Designing a minibinder against FlgN

The flagella synthesis protein FlgN from Oxalobacteraceae offers a long, mostly helical surface where leucines, valines and small alanines lie among charged and polar side chains. A binder has to cover the greasy patches without burying their polar neighbours unpaired.

Target sequence: MNHAVNGAPDDGARQIAAMTRQDAMRVLLAGIADDLRAYPALQELLEQQFQAAVRHQAAPLGQAAEAIAALVDTLQARRAQRVALAQRLLGPTANMAQAFALLKNAAREKIESDWKTLETMVVECKRLGKRNSDLLLEQHTIMQRVLHGEDQLYAPA

Starting binder, 84 residues: KKEKDDDDDEEREKRKDKERERERAKKKRRDLRALLKELVAILKKIEEIKDSGNDKKLLELYQQFLPLLGAFQKILLDMLWEWI

Folding the sequences together gives this model.
């Protein structure tokens, strides 16, 4: 009988719909500030993952994976919130540039600069993530050959 | 009234699109958590035998660990790609 739809995502949407426009903007700006701190932390975790992979250290790799998963969950939730806040302010086709244009003077310049910085951080985290994926694949390939490599252990010229 | 029905259809399609996006995000989170659970299980096996001198088994466990970590990374990259 309890097949009721889980209301948790809709509860967030209802909270946002009930906000004043000033409160919605304040929460949106605070979330961007939070992400400005979170992406450097993700970058550092990705560097830790790389170093652990280079050194074949399984336990540090697992610790980094745990921390990365938790941080990515947080970033995804904030992305969903950011999109909903922009839509609350400007409707379903809102984009971030339009949301920032609601601000005046120095506040607009600050958040536009912060947003560009965030975009750079995201690109860098993607680059580091791909670097790490490539290393893991390479290590897997090499170790597969070592474990099953009776067929080509010699290479006469 | 007919125009009202067309607006309701458009609203319904927007609601369906939002629902699909939520379900994709939930699936990625579930997959990420499932892979992490498997990674932890292999780490426990590695810890149990790390001092045993069974170097071949340690390499085999690490070989099983790496592709799971690679799959974890793939989901991560997909999630970051959708940032904007």
């Amino acid at each position: 009988m309890n097949h009721a739809v889980n209301g948790a995502p809709d509860d967030g949407a209802r909270q946002i719909a009930a906000m004043t426009r000033q409160d919605a903007m304040r929460v949106l700006l605070a979330g961007i500030a939070d992400d400005l701190r979170a992406y450097p932390a993700l970058q550092e975790l990705l560097e830790q993952q790389f170093q652990a992979a280079v050194r074949h250290q399984a336990a540090p790799l697992g610790q980094a994976a745990e921390a990365i998963a938790a941080l990515v969950d947080t970033l995804q939730a904030r992305r969903a919130q950011r999109v909903a806040l922009a839509q609350r302010l400007l409707g379903p086709t809102a984009n971030m540039a339009q949301a920032f244009a609601l601000l005046k003077n120095a506040a607009r310049e600050k958040i536009e600069s912060d947003w560009k910085t965030l975009e750079t951080m995201v690109v860098e985290c993607k680059r580091l993530g791909k670097r790490n994926s490539d290393l893991l694949l390479e290590q897997h390939t090499i170790m597969q050959r070592v474990l099953h490599g009776e067929d080509q252990l010699y290479a006469p010229a | 009234k007919k125009e009202k029905d067309d607006d309701d259809d458009e609203e319904r399609e927007k609601r369906k699109d939002k629902e699909r996006e939520r379900e994709r995000a939930k699936k990625k989170r579930r997959d990420l958590r499932a892979l992490l659970k498997e990674l932890v299980a292999i780490l426990k096996k590695i810890e149990e035998i790390k001092d045993s001198g069974n170097d071949k088994k340690l390499l085999e466990l690490y070989q099983q660990f790496l592709p799971l970590l690679g799959a974890f990374q793939k989901i991560l990259l997909d999630m970051l790609w959708e940032w904007i």

The binder began with two helices and a short tail, and each variant was compared with the parent sequence, the best design up to that point. All structures and outcomes here were computed, and none was tested experimentally.

1. As a result of Q63S + P67L + M79R, predicted affinity rose. In the binder's second helix, S63 still hydrogen-bonded to target H140 and added a bond to Q144, while L67 replaced a helix-straining proline against H140. R79 kept methionine's contacts with target V72 and Q76 and formed a salt bridge to D73. Any of these could have helped, and all were carried forward.

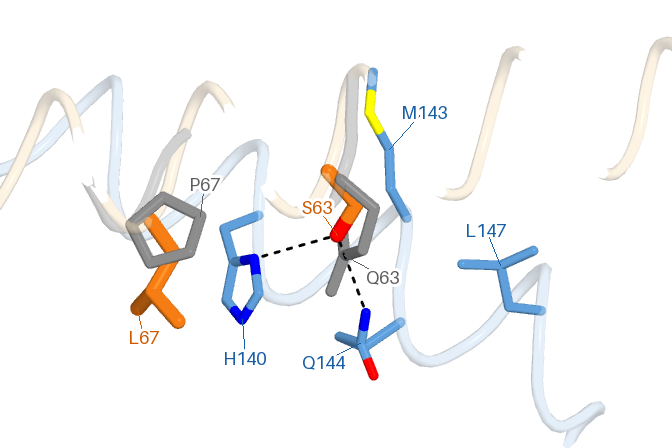
Q63S and P67L beside target H140, M143, Q144 and L147, with old side chains gray, new ones orange and target residues blue. In every panel, a dashed line is a polar contact in that particular model; the text goes by what most predictions agree on, which may be fewer bonds.

2. The predicted effect of Y62N + E82D was weaker binding. The second-helix tyrosine had spanned target H56, A58, L61 and M143, whereas asparagine reached only M143. Tail position 82 merely grazed target R79 either way, so losing the broad ring seems the likelier cause.

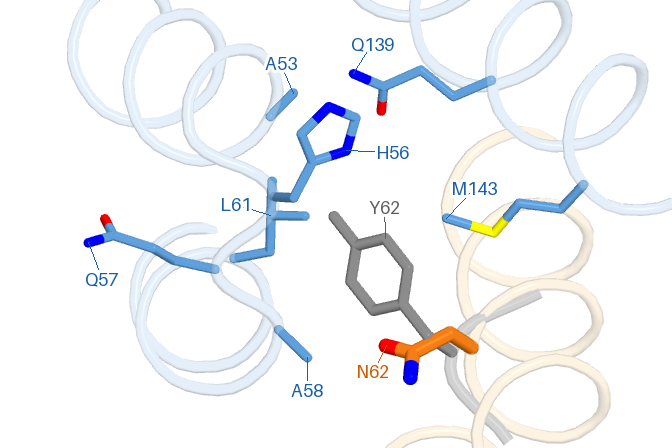
Y62N with target H56, A58, L61 and M143.

3. Modelled engagement of the target by the L43T + L77D variant waned. On the first helix, position 43 shifted from target A58 to A59; on the second, position 77 stayed against G129. The contacts explain little, though both mutations put polar groups against residues with no polar side chain to answer them.

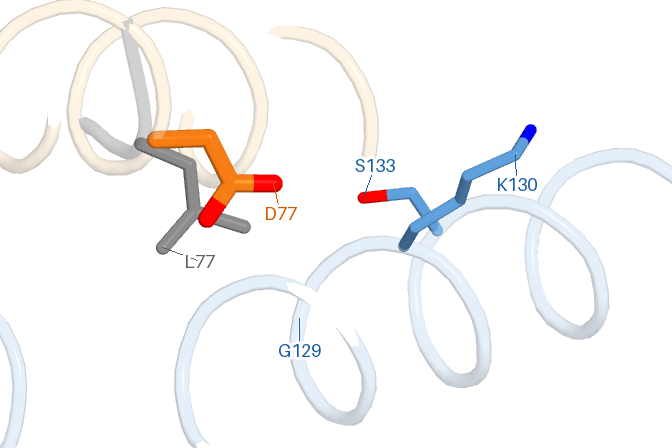
L77D near target G129, K130 and S133.

4. The computed verdict on I46P + R79K was that binding worsened. Binder I46 had only brushed target A58, but proline made no lasting contact and may have distorted the first helix. K79 kept arginine's charge yet lost the salt bridge to target D73 and the contact with V72, hardly reaching Q76.

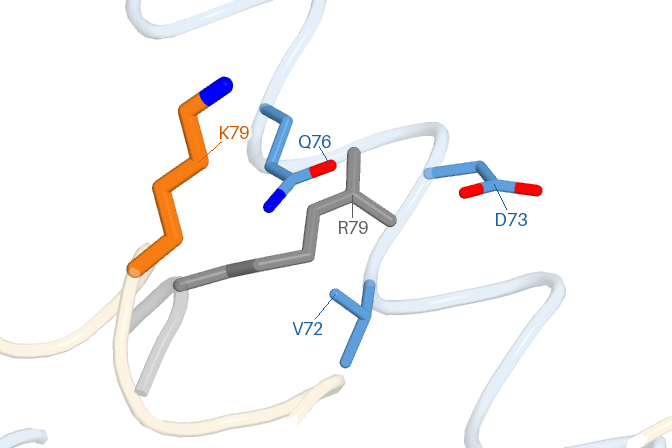
R79K with target V72, D73 and Q76.

5. With S63D + L69A + L76A, predicted affinity fell. D63 still hydrogen-bonded to target H140 and Q144. Farther along the second helix, A69 lost target L61, and A76 scarcely reached I68 and V72, where leucine had rested. The shortened side chains probably left hydrophobic surface poorly covered.

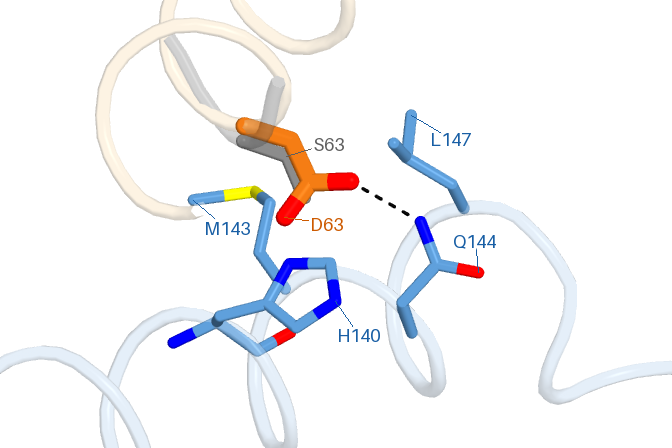
S63D with target H140, M143, Q144 and L147.

6. S63Y + F72M + W83Y was expected to weaken binding. Y63 kept a hydrogen bond to target H140 but lost the one to Q144, and M72 held target A65 but released A69. In the tail, Y83 left target Y39 and R79 for V72, L75 and the R82 backbone. The loss could not be pinned on one mutation.

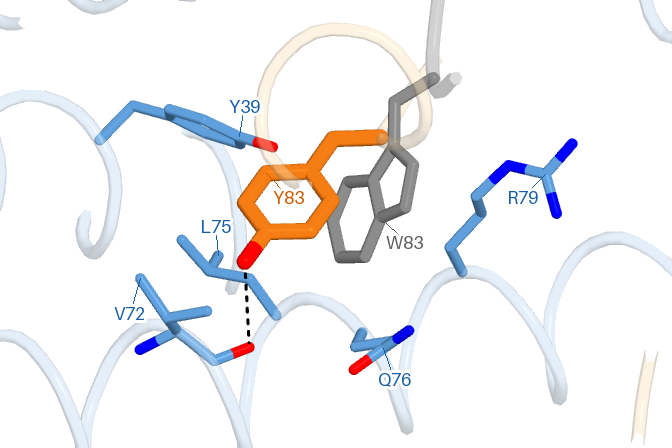
W83Y with target Y39, V72, L75, Q76 and R79.

7. Modelled engagement by the L59Y + L77M + W83F variant persisted about unchanged. Early in the second helix, Y59 covered target M143, V146 and L147 as leucine had, and M77 added target L46. F83 settled much where Y83 had, hinting that this shift alone did not explain the previous loss. The parent sequence stayed.

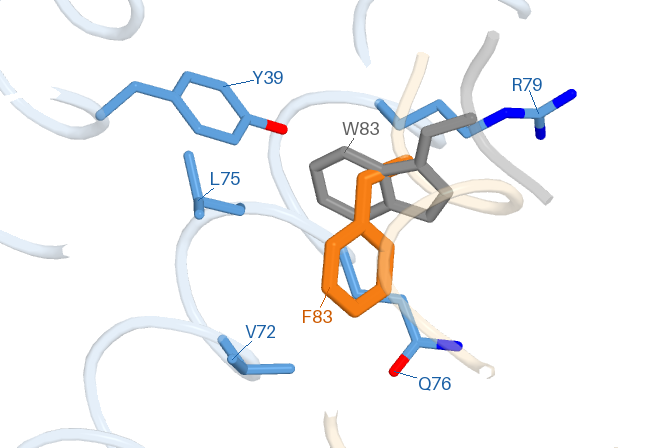
W83F with target Y39, V72, L75, Q76 and R79.

8. The predicted verdict on L80F + I84P was improved binding. At the end of the second helix, L80 had only skimmed the target; F80 lay against target V72, D73 and Q76 and hydrogen-bonded to Q76 through the backbone. Terminal P84 traded target V122 for W115 and a backbone bond to R82. Binder W81 also gained a hydrogen bond to target Y39, suggesting that the ring and the rigid proline together reseated the tail. Both joined the parent sequence.

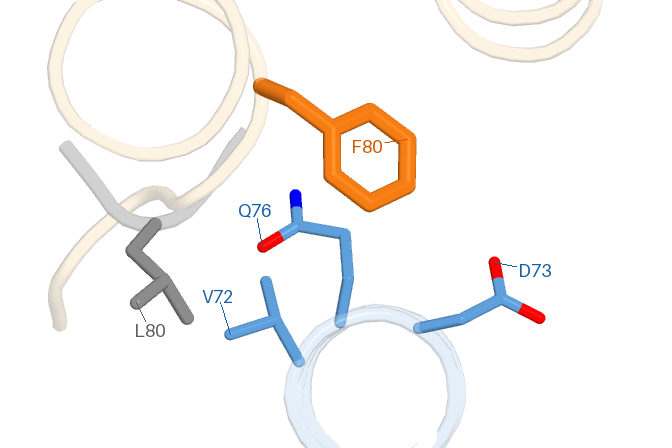
L80F with target V72, D73 and Q76, the old binder overlaid on the new pose.

9. As a result of Q73F + F80I, predicted affinity dropped sharply. In mid-helix, F73 touched more of the target, including L46, I68 and L136, but gave up glutamine's hydrogen bond to Q49. I80 left the phenylalanine's patch and only grazed target L42, V122 and C125, while binder W81 lost its bond to Y39. The added hydrophobic contact apparently could not offset a lost polar pairing and an unsettled tail.

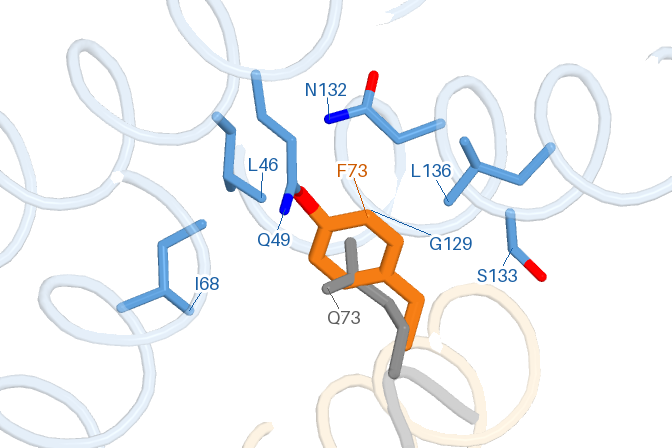
Q73F among target L46, Q49, I68, N132 and L136.

10. The expected effect of E60W + F72Y was weaker binding. Both second-helix positions kept their target partners, L147 and A69 respectively, so local contacts gave no clear reason. Elsewhere, binder R29 lost its salt bridge to target D73, and L77 and F80 lost backbone hydrogen bonds, perhaps because the added bulk nudged the binder.

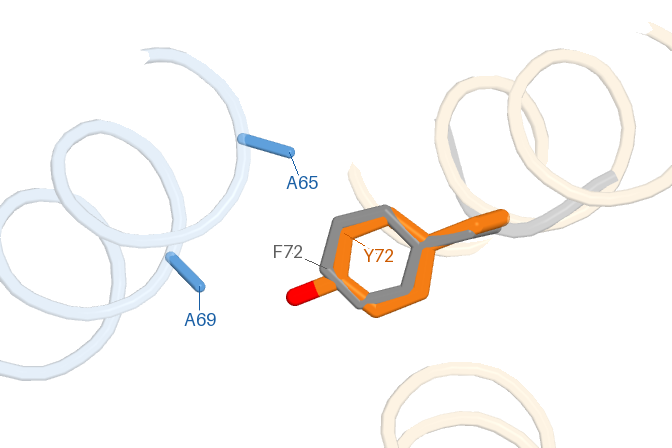
F72Y beside target A65 and A69.

11. Computed engagement by the K56Y + L69F + W81Y variant waned steeply. On the second helix, Y56 gained a hydrogen bond to the backbone of target L147, and F69 added Q49 and A65. But W81 had nestled among target Y39, L42, V72, V122, C125 and K126, hydrogen-bonding to Y39, whereas Y81 only brushed K126. Vacating that pocket was probably the main cost.

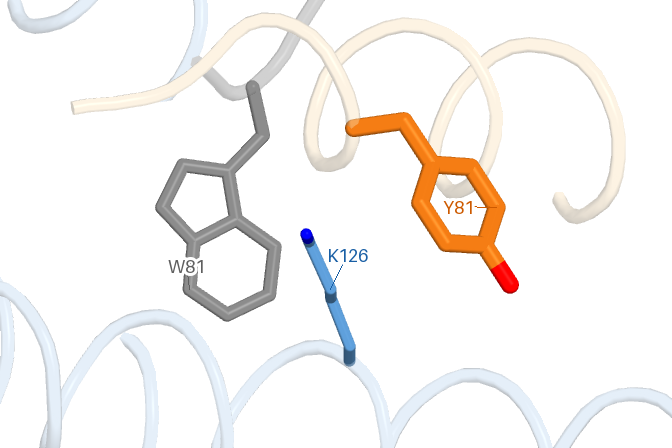
W81Y near target K126, the old binder overlaid on the new pose.

12. The modelled verdict on Q73N + L77M was that binding held about steady. The shorter amide of N73 preserved the hydrogen bond to target Q49. M77 exchanged target G129 for L46 and kept the backbone bond to K126. Similar chemistry seemed to do a similar job, and the parent sequence was retained.

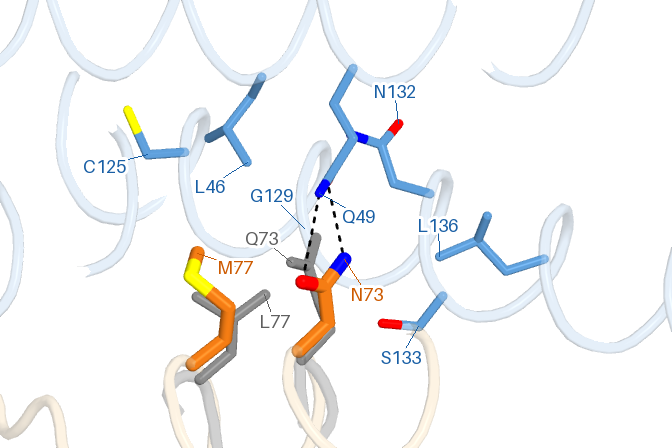
Q73N and L77M with target L46, Q49, C125 and G129.

13. With L36V + F65D + L66F, predicted affinity declined. First-helix V36 still met target E66, and second-helix F66 spread onto target A53, H56, L61 and L136. However, F65 had covered target A58 and L61, and D65 hardly reached L61. A carboxylate beside that nonpolar patch plausibly outweighed the wider contact next door.

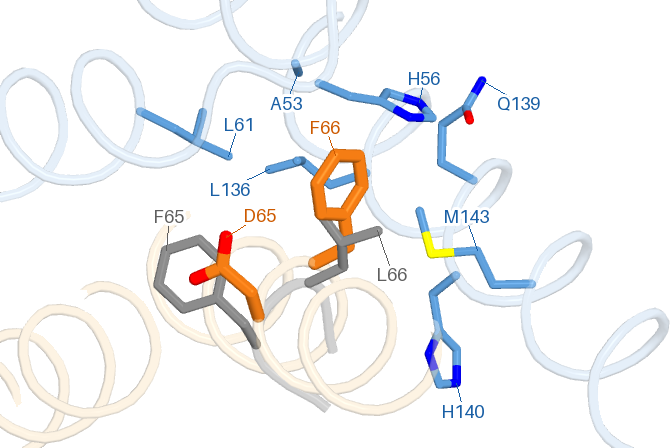
F65D and L66F with target A53, H56, L61, L136 and M143.

14. E82V + W83N was predicted to make binding weaker. In the parent's tail, E82 formed a salt bridge with target R79 and a backbone bond to Q76, while W83 lay against W115, L118, E119 and V122. Both replacements made only glancing contact, so the loss could reflect the missing polar links, the missing ring or both.

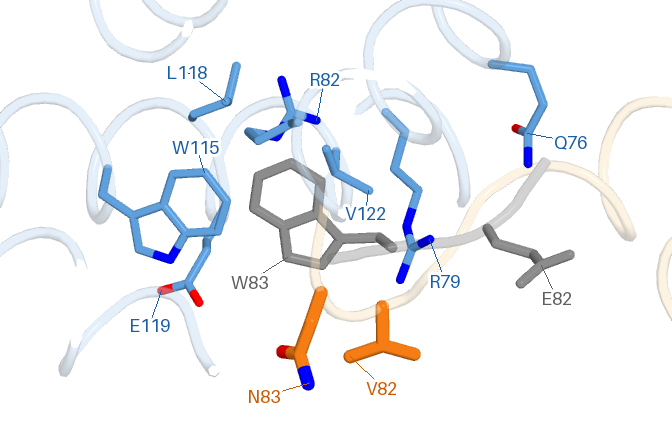
E82V and W83N with target Q76, R79, W115, L118 and V122.

15. Predicted engagement by the E60I + E82Q variant stayed about the same. I60 met target L147 as glutamate had. Q82 replaced the salt bridge with hydrogen bonds to target Q76 and R79, suggesting that this position needed polar partners more than a charge. Neither mutation was kept.

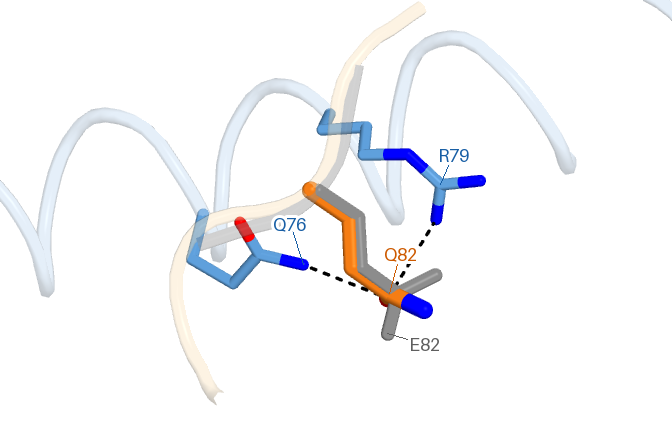
E82Q with target Q76 and R79.

The best design was variant 8, carrying Q63S + P67L + M79R + L80F + I84P. Its modelled interface was confident, and its predicted binding was far better than that of the start.

Final binder: KKEKDDDDDEEREKRKDKERERERAKKKRRDLRALLKELVAILKKIEEIKDSGNDKKLLELYSQFLLLLGAFQKILLDRFWEWP

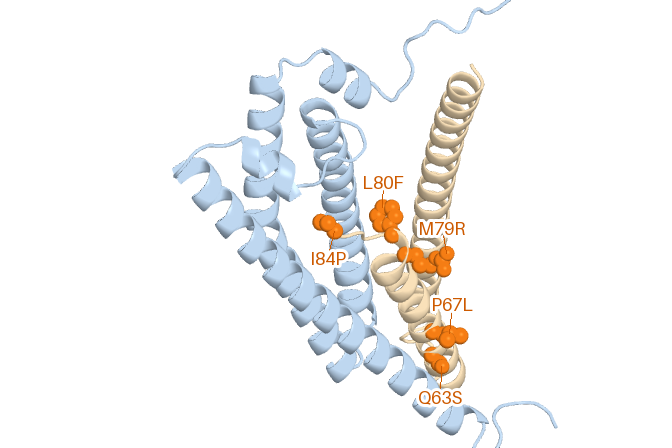
The final complex, with the target pale blue, the binder pale orange and side chains that differ from the start as orange spheres.

Because mutations came in groups, the lessons for single positions are inferences. The predictions favor an aromatic cluster at the binder's C-terminal end: F80 against target V72 and Q76, W81 in the pocket by Y39, and W83 near W115, followed by P84. Along the second helix, they favor Y62, F65 and L69 over target L61, with F72 and L76 covering the stretch from I68 to V72. Binder positions 59, 60 and 77 appeared to accept some hydrophobic substitutes.

Polar side chains were favored where the target could answer them: serine at binder position 63 for H140 and Q144, an amide at 73 for Q49, and glutamate or glutamine at 82 for target R79. The predictions argue against shrinking the hydrophobic anchors, placing aspartate beside nonpolar patches, putting proline inside a helix, and adding bulk at the expense of existing hydrogen bonds.